Mutational analysis of a minibinder against DndE

The target is the DNA sulfur modification protein DndE from the Terrabacteria group, possibly a single domain of it.

Target sequence: MVFKLKTSKETMRVFNDISANIHLQPFALAKIAIALSIRESAELDADSFNTDTDGLELNRQTITGEYDDLFKALIINKNGCDLSEEEYFPKYLKAHLDRGAKLLYAEYKYSGSNFYNHLANLDRSI

Starting 65-residue minibinder: MLKFLKKLLKKFKGDPEMYKVLKKVYKKIEKRKDKPSEEDIQVVLVLKITAPELIKNQKKKQKAQ

Co-folded model of the target and the binder:
């Protein structure tokens, strides 16, 4: 069973830059990044699964913690079919994390210091 | 947080597997409603971000049946 994942180098750089200006830990940023990737209407493509492993090392219990069942359910829902444990973590979770980091950085750059409040207001559409 | 989670649960009554998982999240957060953890707050934000896509996929799943 895999308990750790290594992000891409780009993901590490994104999280470090955001953390320098906003008081959020890497594991909080990881959750938001995964969520943004799931929100993205595009499916994961081949490039999403081929990101490097030169970034941050994150523990499963830190990323998903007591909510791992939820993250697995979200990713399976997005995928449209079931995933084995080895497909879910680290393969699909890493792909969503690395794609989501790019999306997170775009949100951060667009919204600046208000980016977290901007994301929190997204619930008005439901 | 609990008001949002109730609305989300209502939308997933037709998806037993997602409903079961969301119900567990609701119960955990309800137990800690007076002093929610940072992880509880982060997870509610995750659900707020993903909710439109989840609802879209639930409708797609029902149509495919």
């Amino acid at each position: 069973m895999v308990f750790k994942l290594k992000t891409s180098k780009e993901t590490m750089r994104v999280f470090n830059d955001i953390s320098a200006n906003i008081h959020l830990q890497p594991f909080a940023l990881a959750k938001i990044a995964i969520a943004l990737s799931i929100r993205e209407s595009a499916e994961l493509d081949a490039d999403s699964f081929n990101t490097d492993t030169d970034g941050l090392e994150l523990n499963r219990q830190t990323i998903t913690g007591e909510y791992d069942d939820l993250f697995k359910a979200l990713i399976i829902n997005k995928n449209g079919c079931d995933l084995s444990e080895e497909e879910y973590f680290p393969k699909y979770l890493k792909a969503h994390l690395d794609r989501g980091a790019k999306l997170l950085y775009a949100e951060y750059k667009y919204s600046g210091s208000n980016f977290y409040n901007h994301l929190a207001n997204l619930d008005r559409s439901i | 947080m609990l008001k949002f989670l109730k609305k989300l649960l209502k939308k997933f009554k037709g998806d037993p597997e997602m409903y079961k998982v969301l119900k567990k999240v609701y119960k955990k957060i309800e137990k800690r409603k007076d002093k929610p953890s940072e992880e509880d707050i982060q997870v509610v934000l995750v659900l707020k971000i993903t909710a439109p896509e989840l609802i879209k996929n639930q409708k797609k799943k029902q149509k495919a049946q």

All structures and changes in binding described here are computed predictions, and none has been checked by experiment.

In silico, the affinity of the V43L variant declines relative to the starting design, which is the first reference. In binder helix 3, V43 rests against target Y67, and leucine extends that contact to L70 and F71. The extra reach brings no benefit, perhaps because the longer side chain fits the space less comfortably. V43 is retained.

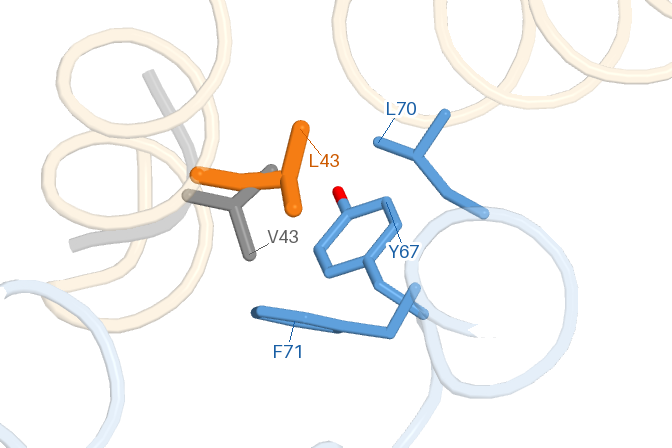
V43L beside target Y67, L70 and F71, with the old side chain in gray, the new one in orange and target residues in blue. Only one of the repeated predictions is pictured each time, with dashes for its possible hydrogen bonds; some don't hold up in repeat predictions, and the text doesn't count them.

I29L on the binder leaves predicted binding flat against the reference. Either isomer at this helix 2 position only grazes target Y67, so the change in branching probably matters little to the interface. The mutation is not kept.

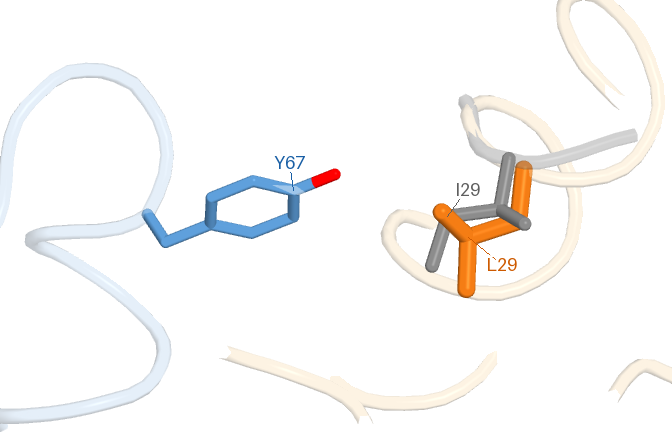
I29L near target Y67.

The M18F/V46P/K48A/L54Y variant, built from the reference, is predicted to be a far weaker binder. Proline at binder position 46 loses the contact with target A35, and A48 cannot form the salt bridge to target D123. F18 exchanges target N77 for L70 and L74, while Y54 loses target L74. Proline lacks the amide hydrogen needed within a helix and may distort helix 3, although the four effects cannot be separated.

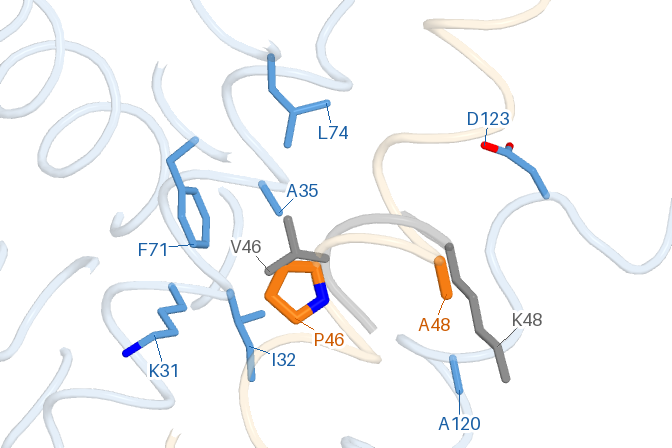
V46P and K48A with target K31, A35, F71 and D123 among the residues drawn.

The F4Y/D40A/K48S/E53D variant's engagement with the target is expected to fade. Binder Y4 still meets target I126, and D53 still pairs with target K78, but A40 gives up a hydrogen bond to target Y67 and S48 the salt bridge to target D123. Binder R32 also loses its bonds to target E66 and Y67, and Q42 its hydrogen bond to target K31. Together, these polar losses plausibly explain the decline.

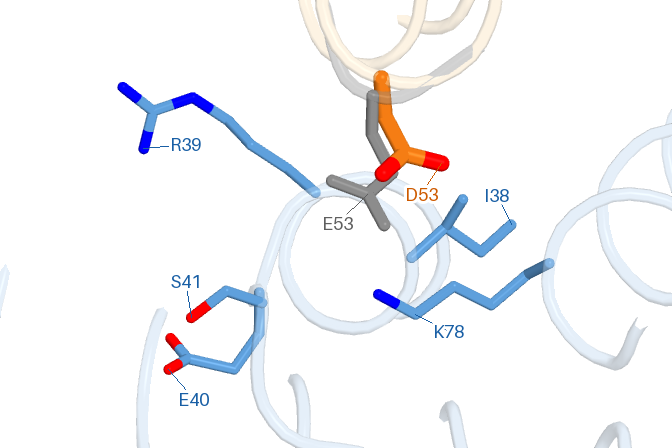
E53D with target K78 and the stretch from I38 to S41.

The computed affinity of the K7R/K11R/I41Q/Q58M variant improves over the reference. The arginines in binder helix 1 only brush target I126. In helix 3, Q41 loses a marginal contact with target Y116, and position 58 has no stable partner before or after. The contacts do not explain the gain, and no single mutation can be credited. All four are carried forward in the new reference.

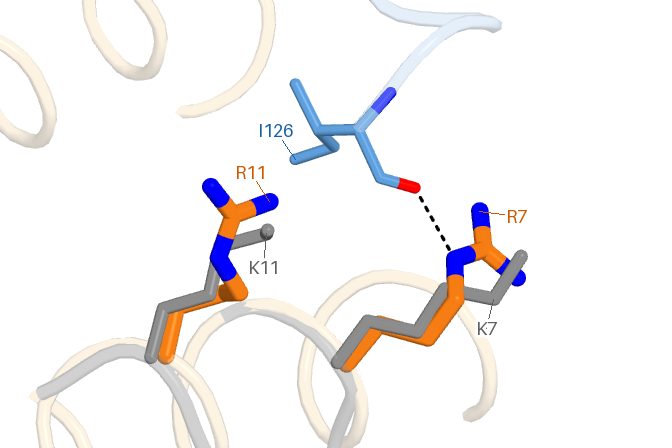
K7R and K11R near target I126.

K28R/D40E/V46G/N57D on the binder sends predicted binding far below the reference. Glycine removes the side chain that sat against target K31, A35 and F71, probably leaving a cavity and loosening helix 3. Binder R28 keeps the salt bridge to target E66 but not the hydrogen bond to its backbone, while E40 and D57 lose hydrogen bonds to target Y67 and N77, respectively. Binder R32 again loses both its bonds, so the damage may have several sources.

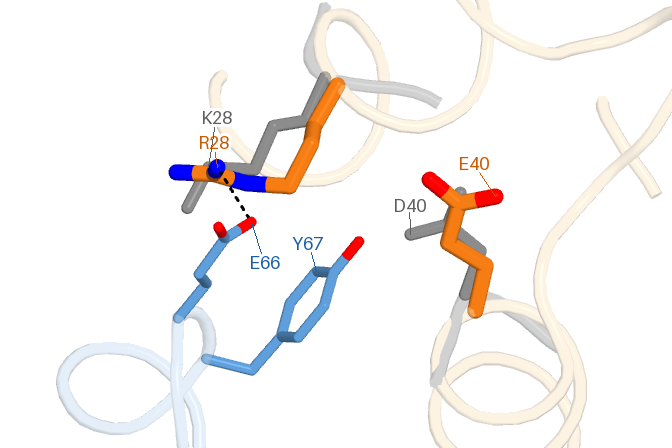
K28R and D40E beside target E66 and Y67.

Derived from the reference, the R7Q/V21A/I29V/E53D variant is modelled as the weaker binder. Binder positions 7 and 29 remain peripheral, but alanine at 21 largely withdraws from target L70 and A73. D53 switches its salt bridge from target K78 to R124, and binder N57 loses its hydrogen bond to target N77. Thinner hydrophobic packing along helix 2 may contribute, and a new salt bridge from binder K24 to target D69 evidently does not compensate.

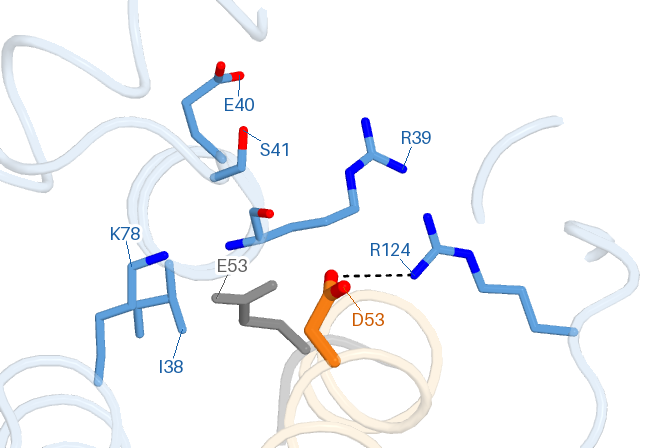
E53D with target K78, R124 and the stretch from I38 to S41.

The L54F variant's modelled engagement with the target weakens. In binder helix 3, L54 lies against target L74 and N77, and phenylalanine additionally reaches I38. However, binder M18 shifts from target A73 to L74, and binder N57 loses its hydrogen bond to target N77. The ring appears to make room for itself at its neighbours' expense.

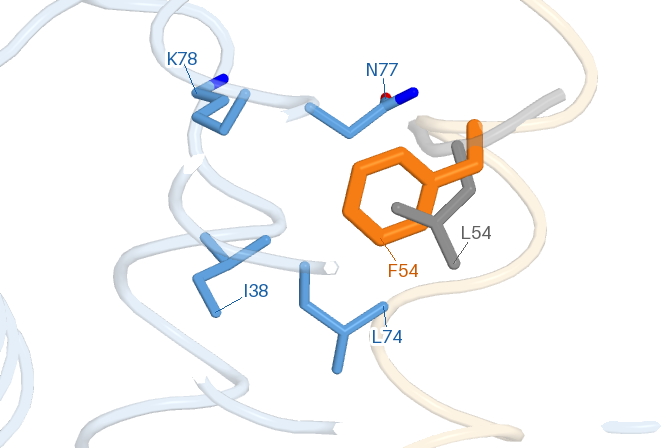
L54F among target I38, L74, N77 and K78.

In silico, the P52G variant's affinity rises above that of the reference. Proline at this position in binder helix 3 has no lasting target contact, whereas glycine forms a backbone hydrogen bond to target D123. Removing the proline ring frees an amide and relaxes the backbone, which may be what permits the bond. This variant becomes the reference.

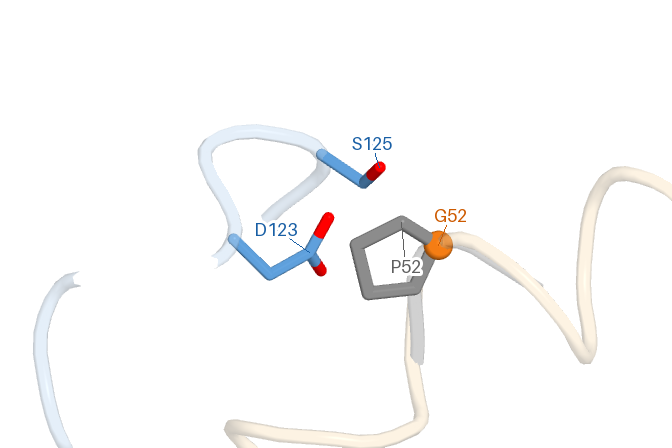
P52G near target D123 and S125.

With F4Y/E39W/V43A/K48T on the binder, predicted binding is down against the reference. W39 spreads across target T62 to G65 but gives up the hydrogen bond to the backbone of target E66, and binder R32 loses its bond to target Y67. Binder Y4, A43 and T48 keep much the same contacts as their predecessors. The broader aromatic contact is not enough to help this combination, though the cause of the decline is not isolated.

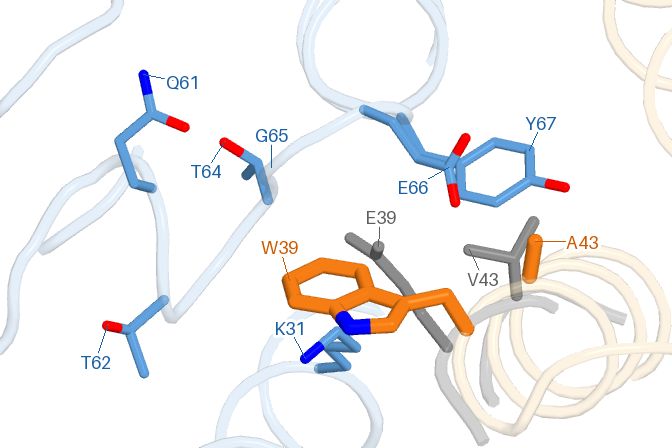
E39W and V43A with target K31, Q61, T62 and T64 to Y67.

The A51P variant, made from the reference, is predicted to be neither stronger nor weaker. Binder A51 in helix 3 only skims target D123 and I126, while proline sits more closely against both. That packing may be offset by the backbone constraint of proline. A51 stays.

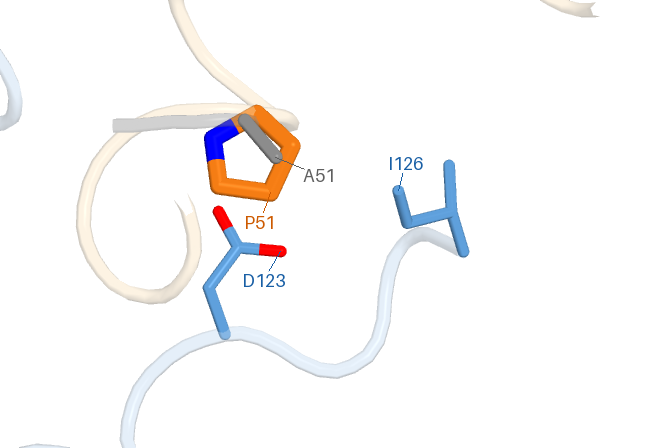
A51P beside target D123 and I126.

When L54F is tried on the reference that now carries G52, engagement with the target is again expected to fade. The ring adds target I38 and K78 to the contacts made by leucine, but binder M18 once more leaves target A73, and binder N57 loses its bond to target N77. The same rearrangement in both backgrounds suggests that this site suits leucine better than a bulkier aromatic.

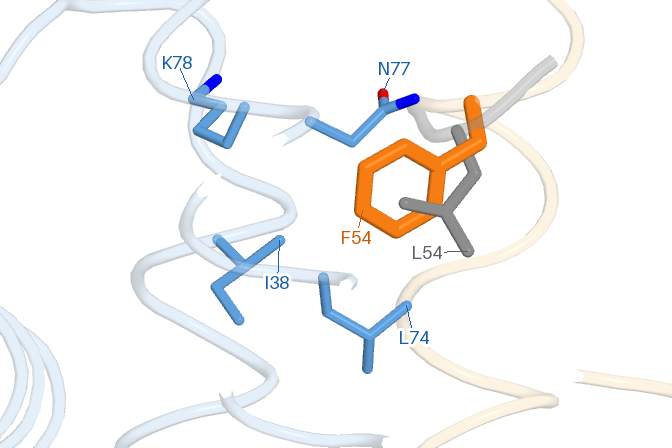
L54F in the G52 background, with target I38, L74, N77 and K78.

The computed affinity of the R11Q/K28Q/D40E/V46F variant falls far below the reference. Binder F46 leaves target K31 and reaches I34, I38 and L74, while Q11 still meets target I126. Hydrogen bonds disappear from binder position 28 to target E66, from positions 32 and 40 to target Y67, and from N57 to target N77, as does the salt bridge of binder R32. An oversized residue at 46 could be prying the surfaces apart, although D40E may also disturb the polar contacts.

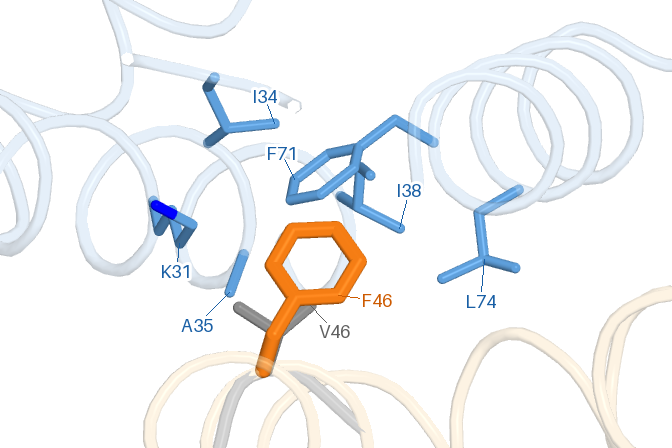
V46F among target K31, I34, A35, I38, F71 and L74.

E39D on the binder gives predicted binding level with the reference. The shorter acid in helix 3 stays against target Y67 and trades a hydrogen bond to the backbone of target E66 for a salt bridge with target K31. The exchange appears to be even, and E39 is retained.

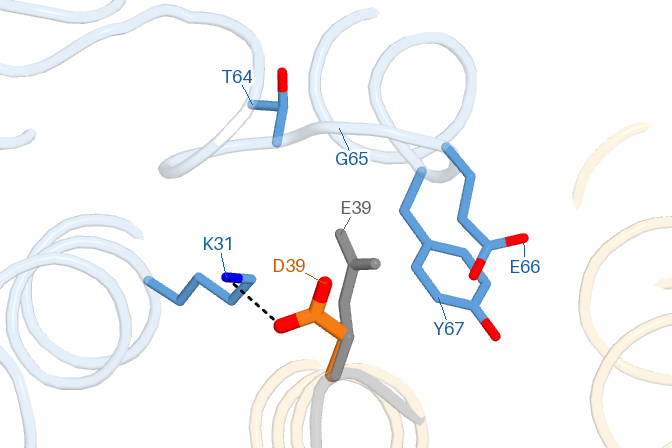
E39D with target K31 and T64 to Y67.

Built from the reference, the K28I variant is modelled as an equally strong binder. Isoleucine in helix 2 preserves packing against target Y67 but cannot hydrogen bond to the backbone of target E66. Binder R32 and E39 also lose hydrogen bonds to this target loop, which suggests that some of its polar contacts are dispensable. The reference is unchanged.

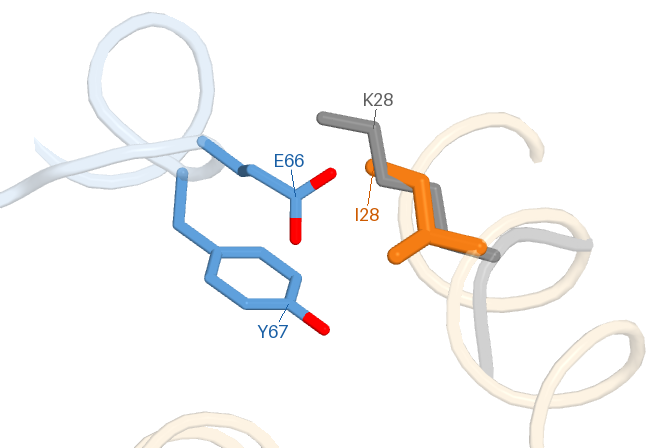
K28I beside target E66 and Y67.

The Q41R variant's engagement with the target is expected to remain steady. Both side chains at this helix 3 position make only glancing contact with target Y116, so the added charge has no evident partner. A salt bridge appears between binder K28 and target E66 without apparent benefit, and Q41 stays.

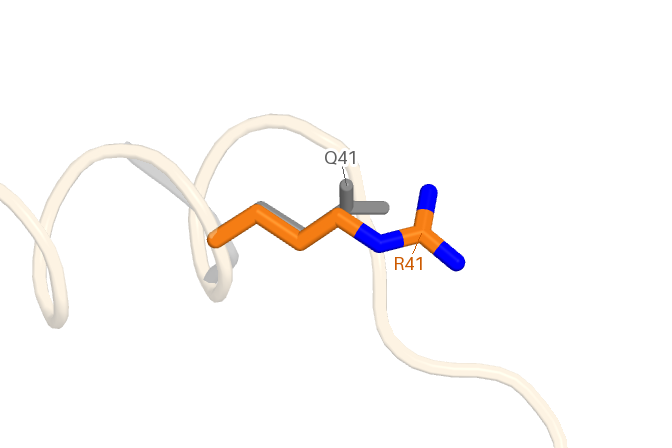
Q41R, with no target residue close enough to be drawn.

In silico, the R7Q/L8M/E39D/V43A variant's affinity is on par with the reference. Binder Q7 and M8 maintain the helix 1 contacts with target I126, D39 again pairs with target K31, and A43 still meets target Y67. Alanine thus seems tolerable at 43 in this combination, whereas leucine alone was unfavorable. None of these mutations is kept.

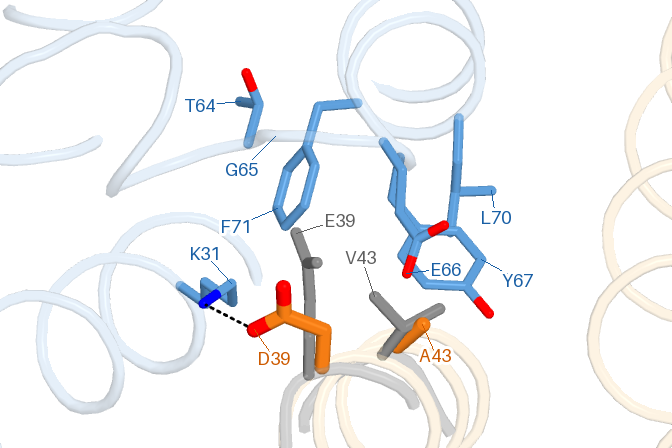
E39D and V43A with target K31, T64 to Y67, L70 and F71.

S37T/E39S/Q42E/G52P on the binder leaves predicted binding flat. Loop position 37 has no stable target contact either way, S39 retains only target Y67, and E42 turns a hydrogen bond with target K31 into a salt bridge. Restoring P52 removes the backbone bond to target D123, but binder R7 moves from target I126 to form a salt bridge and a hydrogen bond with D123. These new pairings may offset the loss of glycine. The reference stands.

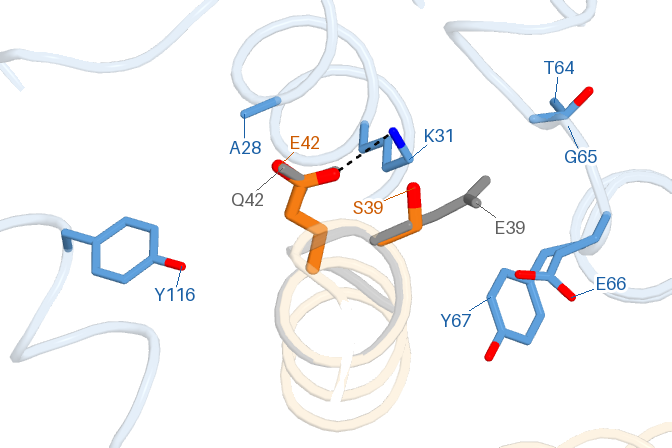
E39S and Q42E with target A28, K31, T64 to Y67 and Y116.

The E39Q variant, derived from the reference, is predicted to bind neither more nor less strongly. The neutral amide keeps contact with target Y67 and removes a like charge near target E66, but it loses the bond to that residue's backbone and the packing against target K31. These effects may cancel, and the mutation is not adopted.

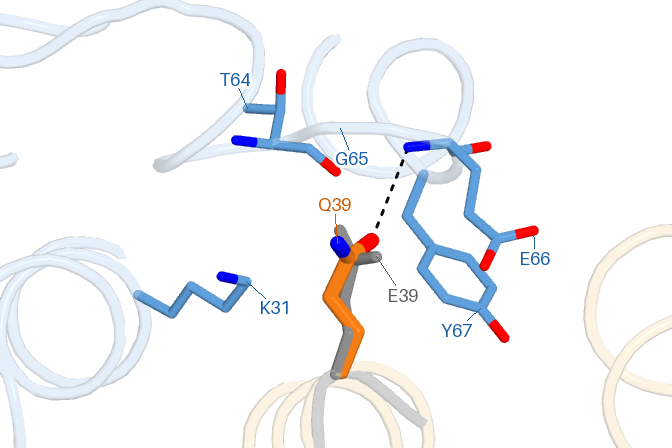
E39Q with target K31 and T64 to Y67.

The best design overall carries K7R, K11R, I41Q, P52G and Q58M. It is predicted to bind far better than the starting design, and its interface is modelled with confidence.

Final sequence: MLKFLKRLLKRFKGDPEMYKVLKKVYKKIEKRKDKPSEEDQQVVLVLKITAGELIKNMKKKQKAQ

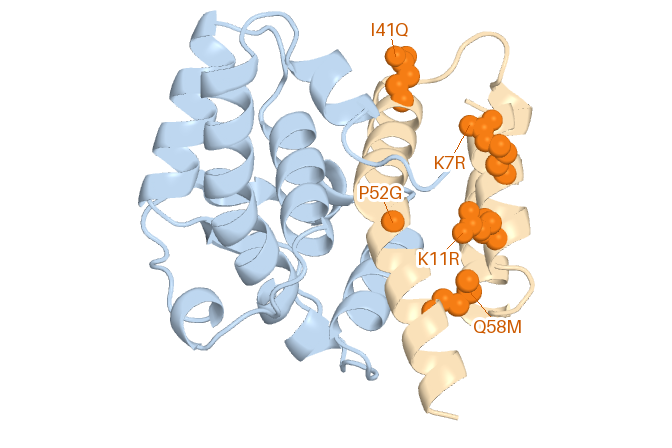
The final complex, with the target in pale blue, the binder in pale orange and side chains that differ from the start as orange spheres.

The predictions favor a binder whose helix 3 lays modestly sized, mostly aliphatic side chains against the target helices. Binder L45 covers target I32, Y116, L119 and A120; V46 meets target K31, A35 and F71; I49 and T50 flank target A35; and L54 lies on target L74 and N77. Binder M18, V21, V25, V43 and L47 extend this surface over target Y67, L70 and A73. Enlarging these residues is disfavored where tested alone, as with leucine at 43 and phenylalanine at 54. Valine is the safest choice at 46, since proline, glycine and phenylalanine each appear in a variant predicted to be far weaker, though always alongside other mutations.

Around this core, the predictions favor glycine at binder position 52, whose backbone bonds to target D123, and the set of R7, R11, Q41 and M58. In the final model, those arginines join binder F4, L8 and I55 around target I126. Binder D40 and R32 at target E66 and Y67, E53 at target K78, and N57 at target N77 are worth preserving, since every variant that replaces D40 or E53 or breaks the N57 bond is predicted to be weaker, although none isolates that effect. Binder positions 28, 29, 39, 41 and 51 are more permissive, with 39 accepting several acidic or polar side chains. Overall, the models favor a close fit that leaves neighbouring polar bonds intact over added bulk that merely touches more of the target.